# Nanobody design against a Nocardia DUF4873 protein

The target is a DUF4873 domain-containing protein from Nocardia, possibly just one domain of it. The site combines strands and loops, with hydrophobic patches beside acidic side chains. The binder is a 125-residue nanobody, numbered sequentially. Structures and outcomes alike come from comparing computed interfaces, not from measurement.

Target sequence: MIELPAELVPAPDYSGPAVLDVPGAEVPVRVTLSGHLDPIDGRFHWYGRVTADPGVELPDPGRGQVTLILPDGAAAAGRLQERDPWGNLRIVGLGAPPFASGNR

Starting nanobody: DVQLVESGGGLVNPGGSLRLSCAASGRSISDYSMGWFRQAPGKEREFVVAINTDGTTKDAVSLEGRFTISRDNAKNTVYLQINSLRPEDTAVYYCASAPGTIRRSPGNQELYFYWGQGTLVTVSS

The starting design binds mostly through CDR3 in the model, meeting the target between P17 and P28 and from I69 to P71, while CDR1 reaches target P71 and D72. Every swap is in the binder. Each trial builds on the running best, and its swaps are dropped unless they improve on it.

## CDR3 and CDR2 around the target strands

Trial 1 makes R103L and R104E. R103 forms a salt bridge with target D21, R104 hydrogen-bonds to the backbone of target G24, and both use their own backbones to bond to target E26. In prediction, the variant looks like a worse binder than the running best. It has no reliable pose. Trading two positive charges for a neutral and a negative one probably suits this acidic stretch poorly.

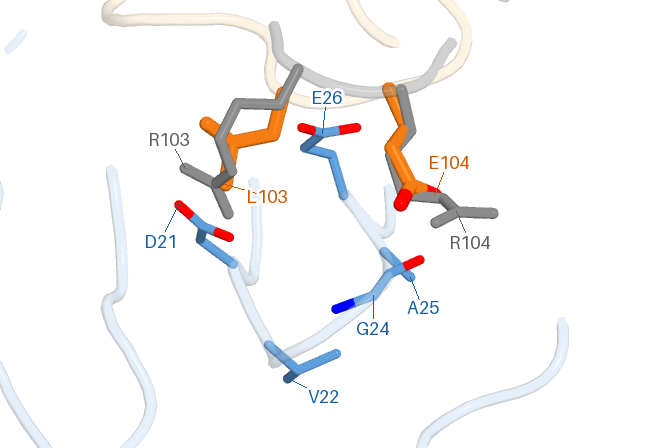
R103L and R104E laid onto the earlier pose near target D21, G24 and E26, with old side chains gray, new ones orange and target residues blue. Dashes in these pictures mark polar contacts in a single prediction; the description keeps to bonds found in a majority of the models.

Trial 2 makes T53L and E110G. Binder T53, in CDR2, has no stable target contact, while E110 rests on target P28 close to the like charge of target D53. The predicted binding call is a gain, and both swaps carry forward. L53 makes no lasting contact either, and G110 only grazes P28. Relief of charge repulsion is a plausible cause, though neither swap is tested alone.

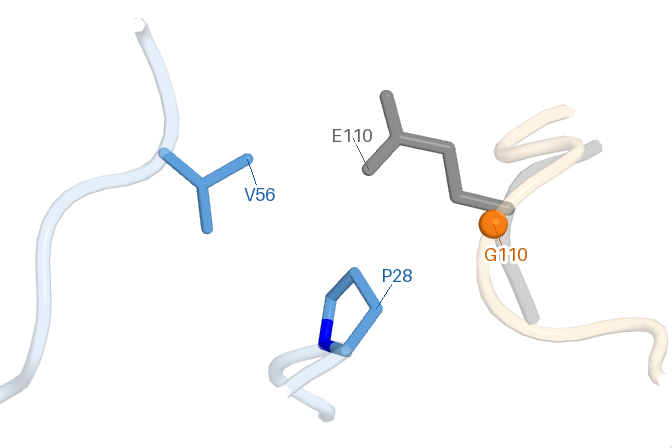
E110G with target P28 and V56.

Trial 3 makes P99L and I102V. P99 sits against target I69, and I102 brushes target E26. The prediction flags this pair as probably far looser than the running best. No dependable pose emerges. Proline restricts the backbone, so replacing it may unsettle CDR3 even when the new side chain is hydrophobic.

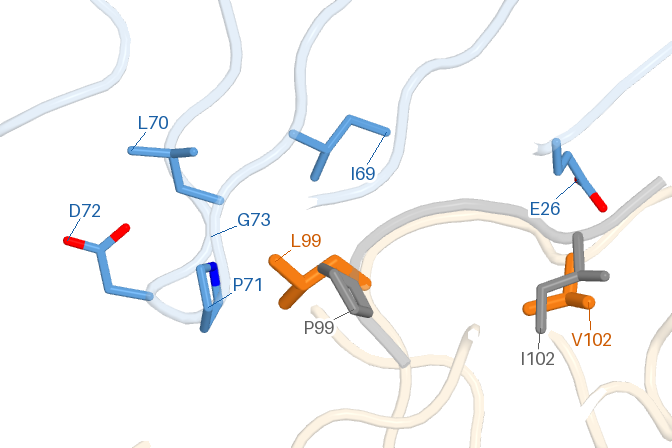
P99L and I102V with target E26, I69 and P71.

Trial 4 makes N52Y and T101P. N52, in CDR2, has no consistent target contact, and T101 just reaches target E26. The likely effect is that modelled binding gets much stronger, and both swaps join the running best. Y52 still has no steady contact, but P101 lies against target I69 and G73. I102 now packs against target V19 and E26, and the salt bridge to target D21 passes from R103 to R104. CDR1 loses R27's packing on target D72 and Y32's hydrogen bond to the target P71 backbone. Proline may hold CDR3 in a better-fitting shape, although Y52 could contribute indirectly.

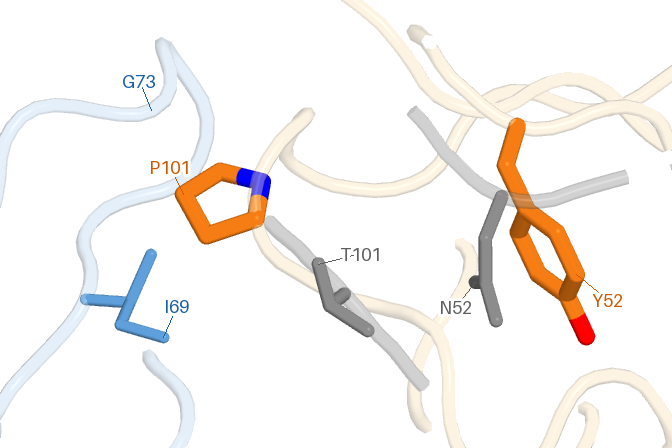
T101P and N52Y, with target I69 and G73.

Trial 5 makes P101I and S105T. P101 contacts target I69 and G73, and the S105 backbone hydrogen-bonds to target E26. The variant looks like a worse binder than the running best in the model. I101 keeps I69 but not G73. T105 adds a hydrogen bond to E26, while R104 loses a salt bridge to it. Isoleucine may supply proline's hydrophobic surface without its control of loop shape.

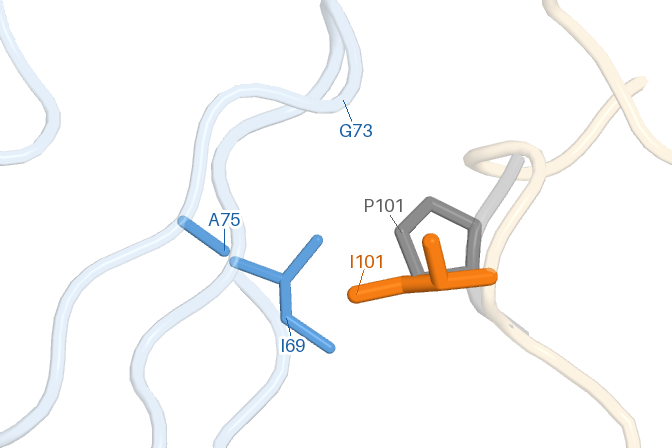
P101I with target I69, G73 and A75.

## CDR3 over the hydrophobic patch

Trial 6 makes P99G and I102T. P99 rests on target I69 and P71, and I102 on target V19 and E26. The computed binding call is a large loss, with no trustworthy pose. Glycine frees the backbone and threonine is smaller and more polar than isoleucine, so both loop shape and hydrophobic contact may suffer.

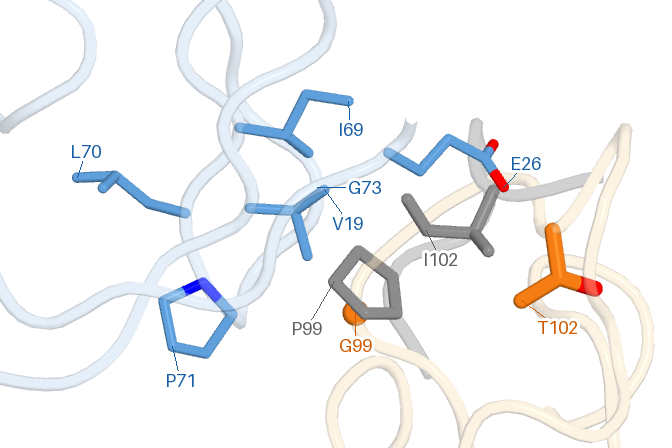
P99G and I102T with target V19, E26, I69 and P71.

Trial 7 makes I102L and N108V. I102 packs against target V19 and E26, while N108 skims target E26 and P28. This pair is flagged as probably looser than the running best in prediction. L102 keeps both partners and V108 settles onto P28, so the contacts do not explain the drop.

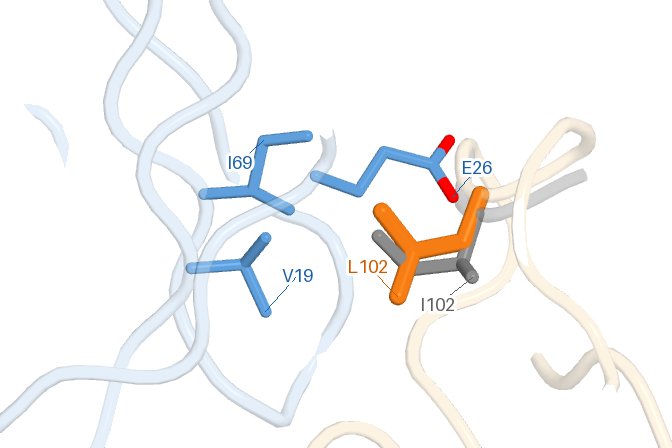
I102L with target V19, E26 and I69.

Trial 8 makes P99V and R103H. P99 touches target I69 and P71, and R103 now contributes only a backbone hydrogen bond to target E26. The expected effect is that binding gets much weaker. The model cannot place the binder with confidence. Valine lacks proline's backbone restraint, and histidine gives up most of the positive charge, so either may be responsible.

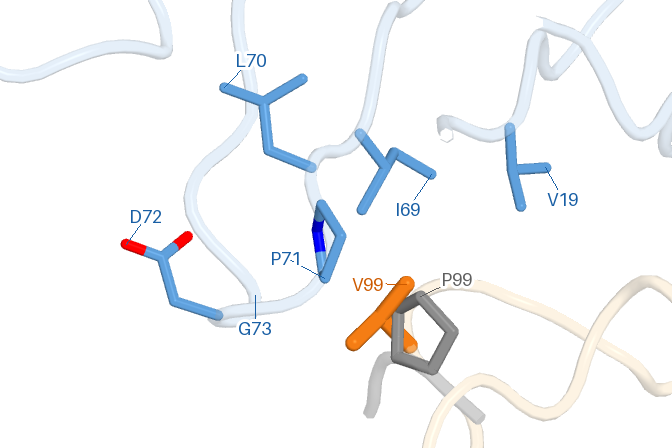
P99V with target V19, I69 and P71.

Trial 9 makes P99A and P106G. P99 lies on target I69 and P71, whereas P106 has no regular target contact. The modelled variant looks like a far worse binder than the running best. A99 only grazes the patch, and G106 gains no steady contact. P101 loses target G73, I102 loses target V19, and R104 loses its salt bridge to target E26. New bonds from R103 to target D21 and S105 to E26 do not compensate. Removing two prolines seems to shift the loop off its hydrophobic seat.

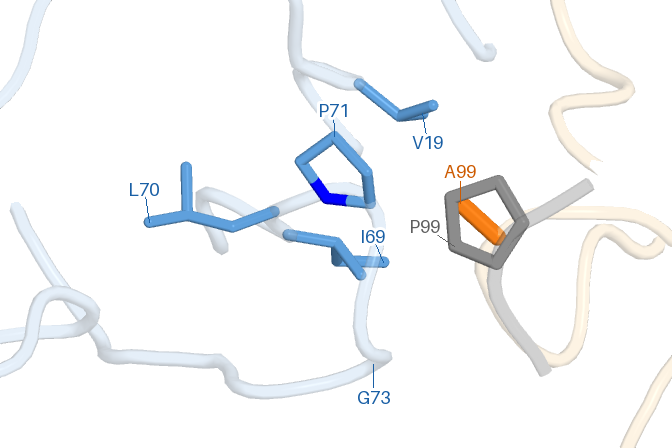
P99A with target V19, I69, L70 and P71.

## The acidic residues and their neighbors

Trial 10 makes Y32E and G100E. Y32, in CDR1, lightly touches target P71, and G100 lightly touches target G73. The predicted binding call is a large loss, and no convincing pose is found. Both glutamates would sit near target D72, where repulsion is plausible. Losing the aromatic ring or crowding the glycine position could also matter.

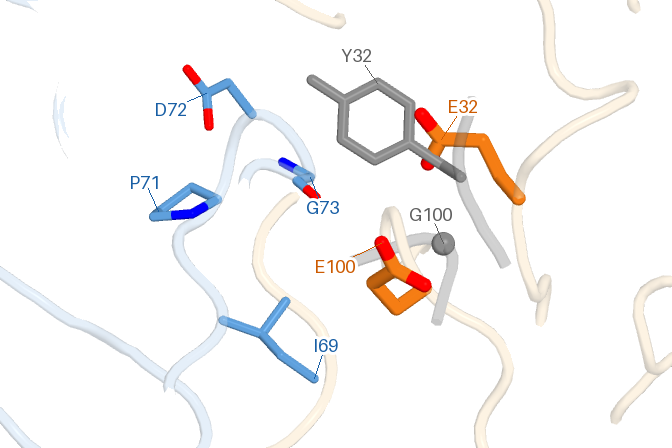
G100E and Y32E with target P71, D72 and G73.

Trial 11 makes R104P and S105K. R104 forms salt bridges with target D21 and E26 and hydrogen-bonds to the backbone of target V22 and A25. Both R104 and S105 also bond to E26 through their own backbones. The computation flags the pair as probably looser than the running best. P104 hardly reaches E26, K105 has no stable contact, and R103 loses its backbone bond to E26, although R27 gains a salt bridge to target D72. Proline has neither a charge nor a backbone NH, which probably helps undo this network.

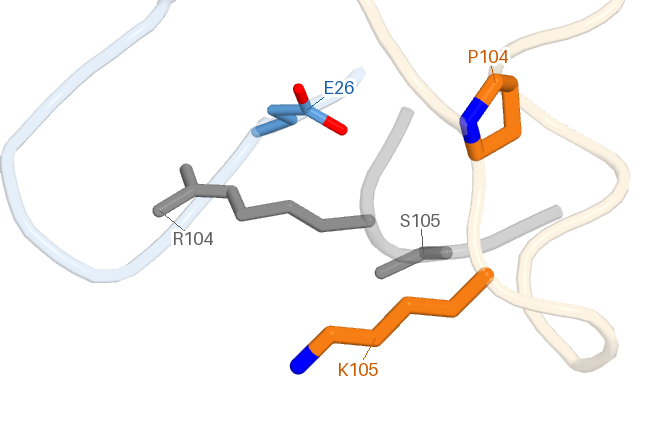
R104P and S105K near target E26, with the old binder laid onto the new pose.

Trial 12 makes I102N and S105K. I102 covers target V19 and E26, and S105 has its backbone bond to E26. The likely effect is that predicted binding gets much weaker, with no reliable pose. The previous variant keeps a pose with K105, so suspicion falls on putting polar asparagine against hydrophobic V19, though this is not isolated.

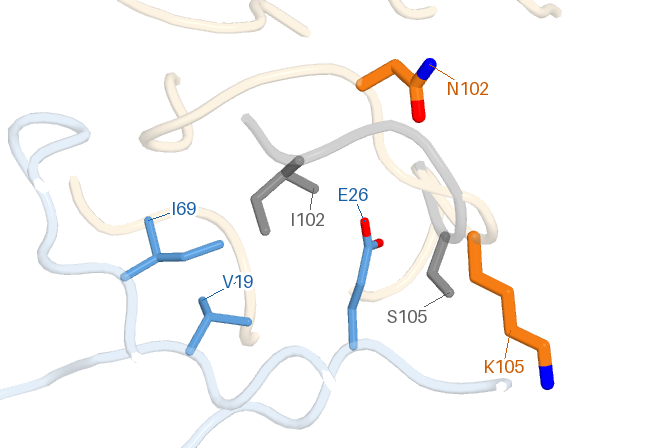
I102N and S105K laid onto the earlier pose, with target V19, E26 and I69.

## Aromatic contacts and the loop edges

Trial 13 makes F113I and Y114F, at the end of CDR3. F113 spans target P17, A18, V19 and P71, and Y114 leans on P71. By prediction, the variant looks like a far worse binder than the running best. I113 retains only P71, and F114 has no persistent contact. Isoleucine probably cannot cover the surface that the flat ring does, and the missing tyrosine hydroxyl may add to the cost.

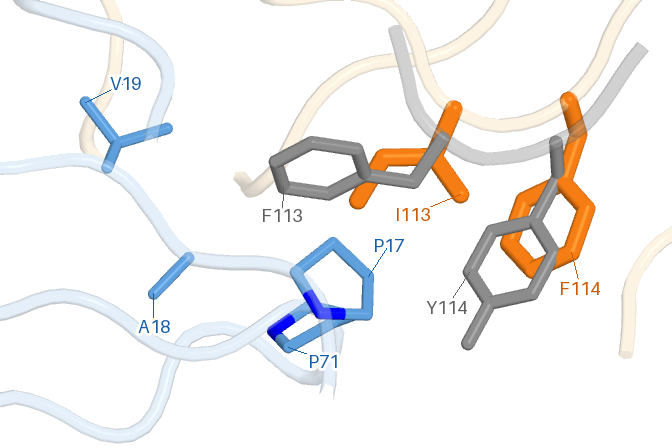
F113I and Y114F with target P17, A18, V19 and P71.

Trial 14 makes S33A in CDR1 and P106L in CDR3. Neither old residue has a steady target contact. The computed binding call is a gain, and both swaps carry forward. The new residues make no steady contact either, but R27 gains a salt bridge to target D72, and S105 gains packing and another hydrogen bond with target E26. The benefit appears indirect, perhaps through repositioning of the neighboring loop residues.

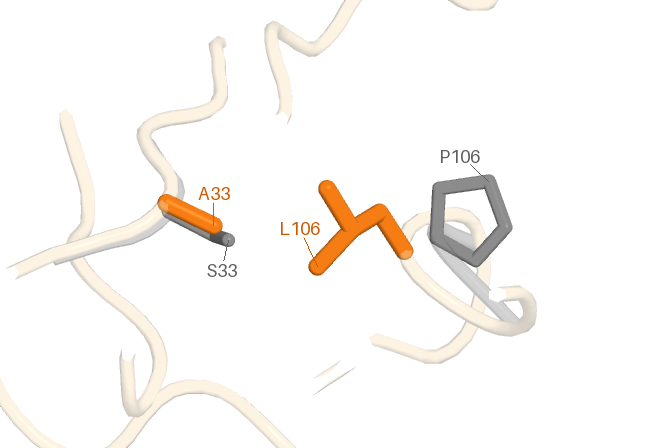
S33A and P106L, with no target residue close enough to be drawn.

Trial 15 makes P99V and R104N. P99 nestles against target I69, L70 and P71, while R104 bridges to target D21 and bonds to target V22, A25 and E26. The prediction flags this pair as probably far looser than the running best. No confident placement results. Asparagine lacks arginine's reach and charge, and valine again removes the proline ring, so two anchors may fail together.

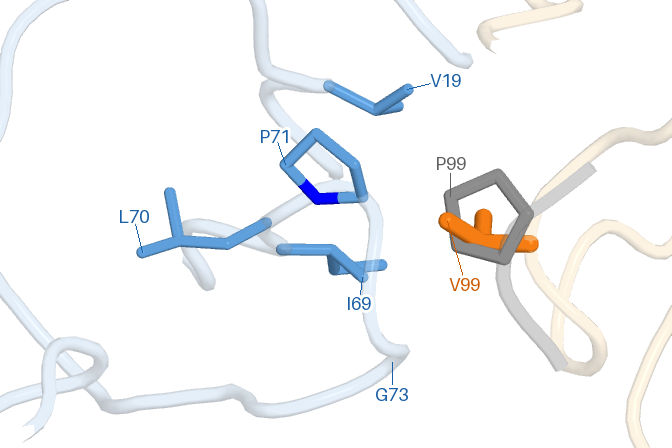
P99V with target I69, L70 and P71.

Trial 16 makes R103L and S105Y. R103 has a backbone bond to target E26, and S105 both hydrogen-bonds to and packs against that residue. The expected effect is that binding gets much weaker, again without a dependable pose. Tyrosine may be too bulky here, and leucine removes a positive charge near the acidic strand.

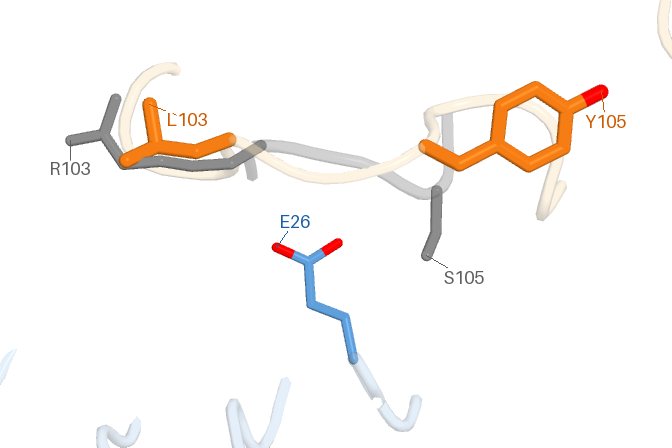
S105Y and R103L with target E26.

Trial 17 makes Y32S and S105L. Y32 now packs against and hydrogen-bonds to target D72, as S105 does with target E26. In the model, the variant looks like a far worse binder than the running best. S32 has no lasting contact, and L105 only brushes E26. Serine is probably too short to reach D72, while leucine has no hydroxyl to offer E26.

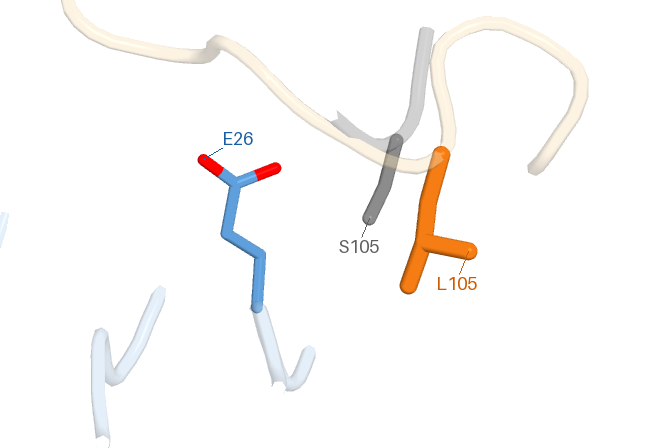
S105L with target E26.

## The whole interface

The best design overall comes from trial 14 and carries S33A, N52Y, T53L, T101P, P106L and E110G. Its modelled interface is confident, and it is predicted to bind far better than the start.

Final nanobody: DVQLVESGGGLVNPGGSLRLSCAASGRSISDYAMGWFRQAPGKEREFVVAIYLDGTTKDAVSLEGRFTISRDNAKNTVYLQINSLRPEDTAVYYCASAPGPIRRSLGNQGLYFYWGQGTLVTVSS

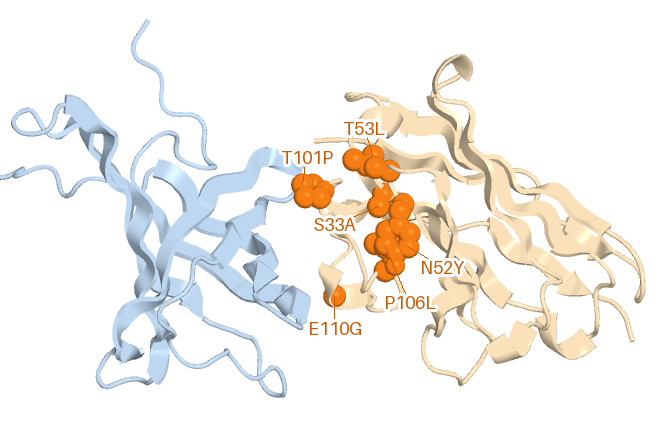
The final complex, with the target pale blue, the binder pale orange and side chains that differ from the start as orange spheres.

Because swaps come in pairs, single-position preferences are inferences. The predictions favor a CDR3 with prolines at binder 99 and 101, seated on the target's I69 to G73 segment. Every variant that replaces P99 fares far worse. Hydrophobic cover around target V19 comes from I102, L111 and the broad ring of F113.

On the acidic strand, the predictions favor arginine at binder 104 for target D21, backbone hydrogen bonds from 103 through 105 to target E26, arginine retained at 103, and a small serine at 105. Binder R27, Y32 and Y114 supply a positive charge and hydrogen bonds for target D72.

The changes to avoid are acidic side chains near the target's carboxylates, polar residues at binder 102, bulk at 105, and loss of the aromatic rings at 32 and 113 or the prolines at 99 and 101.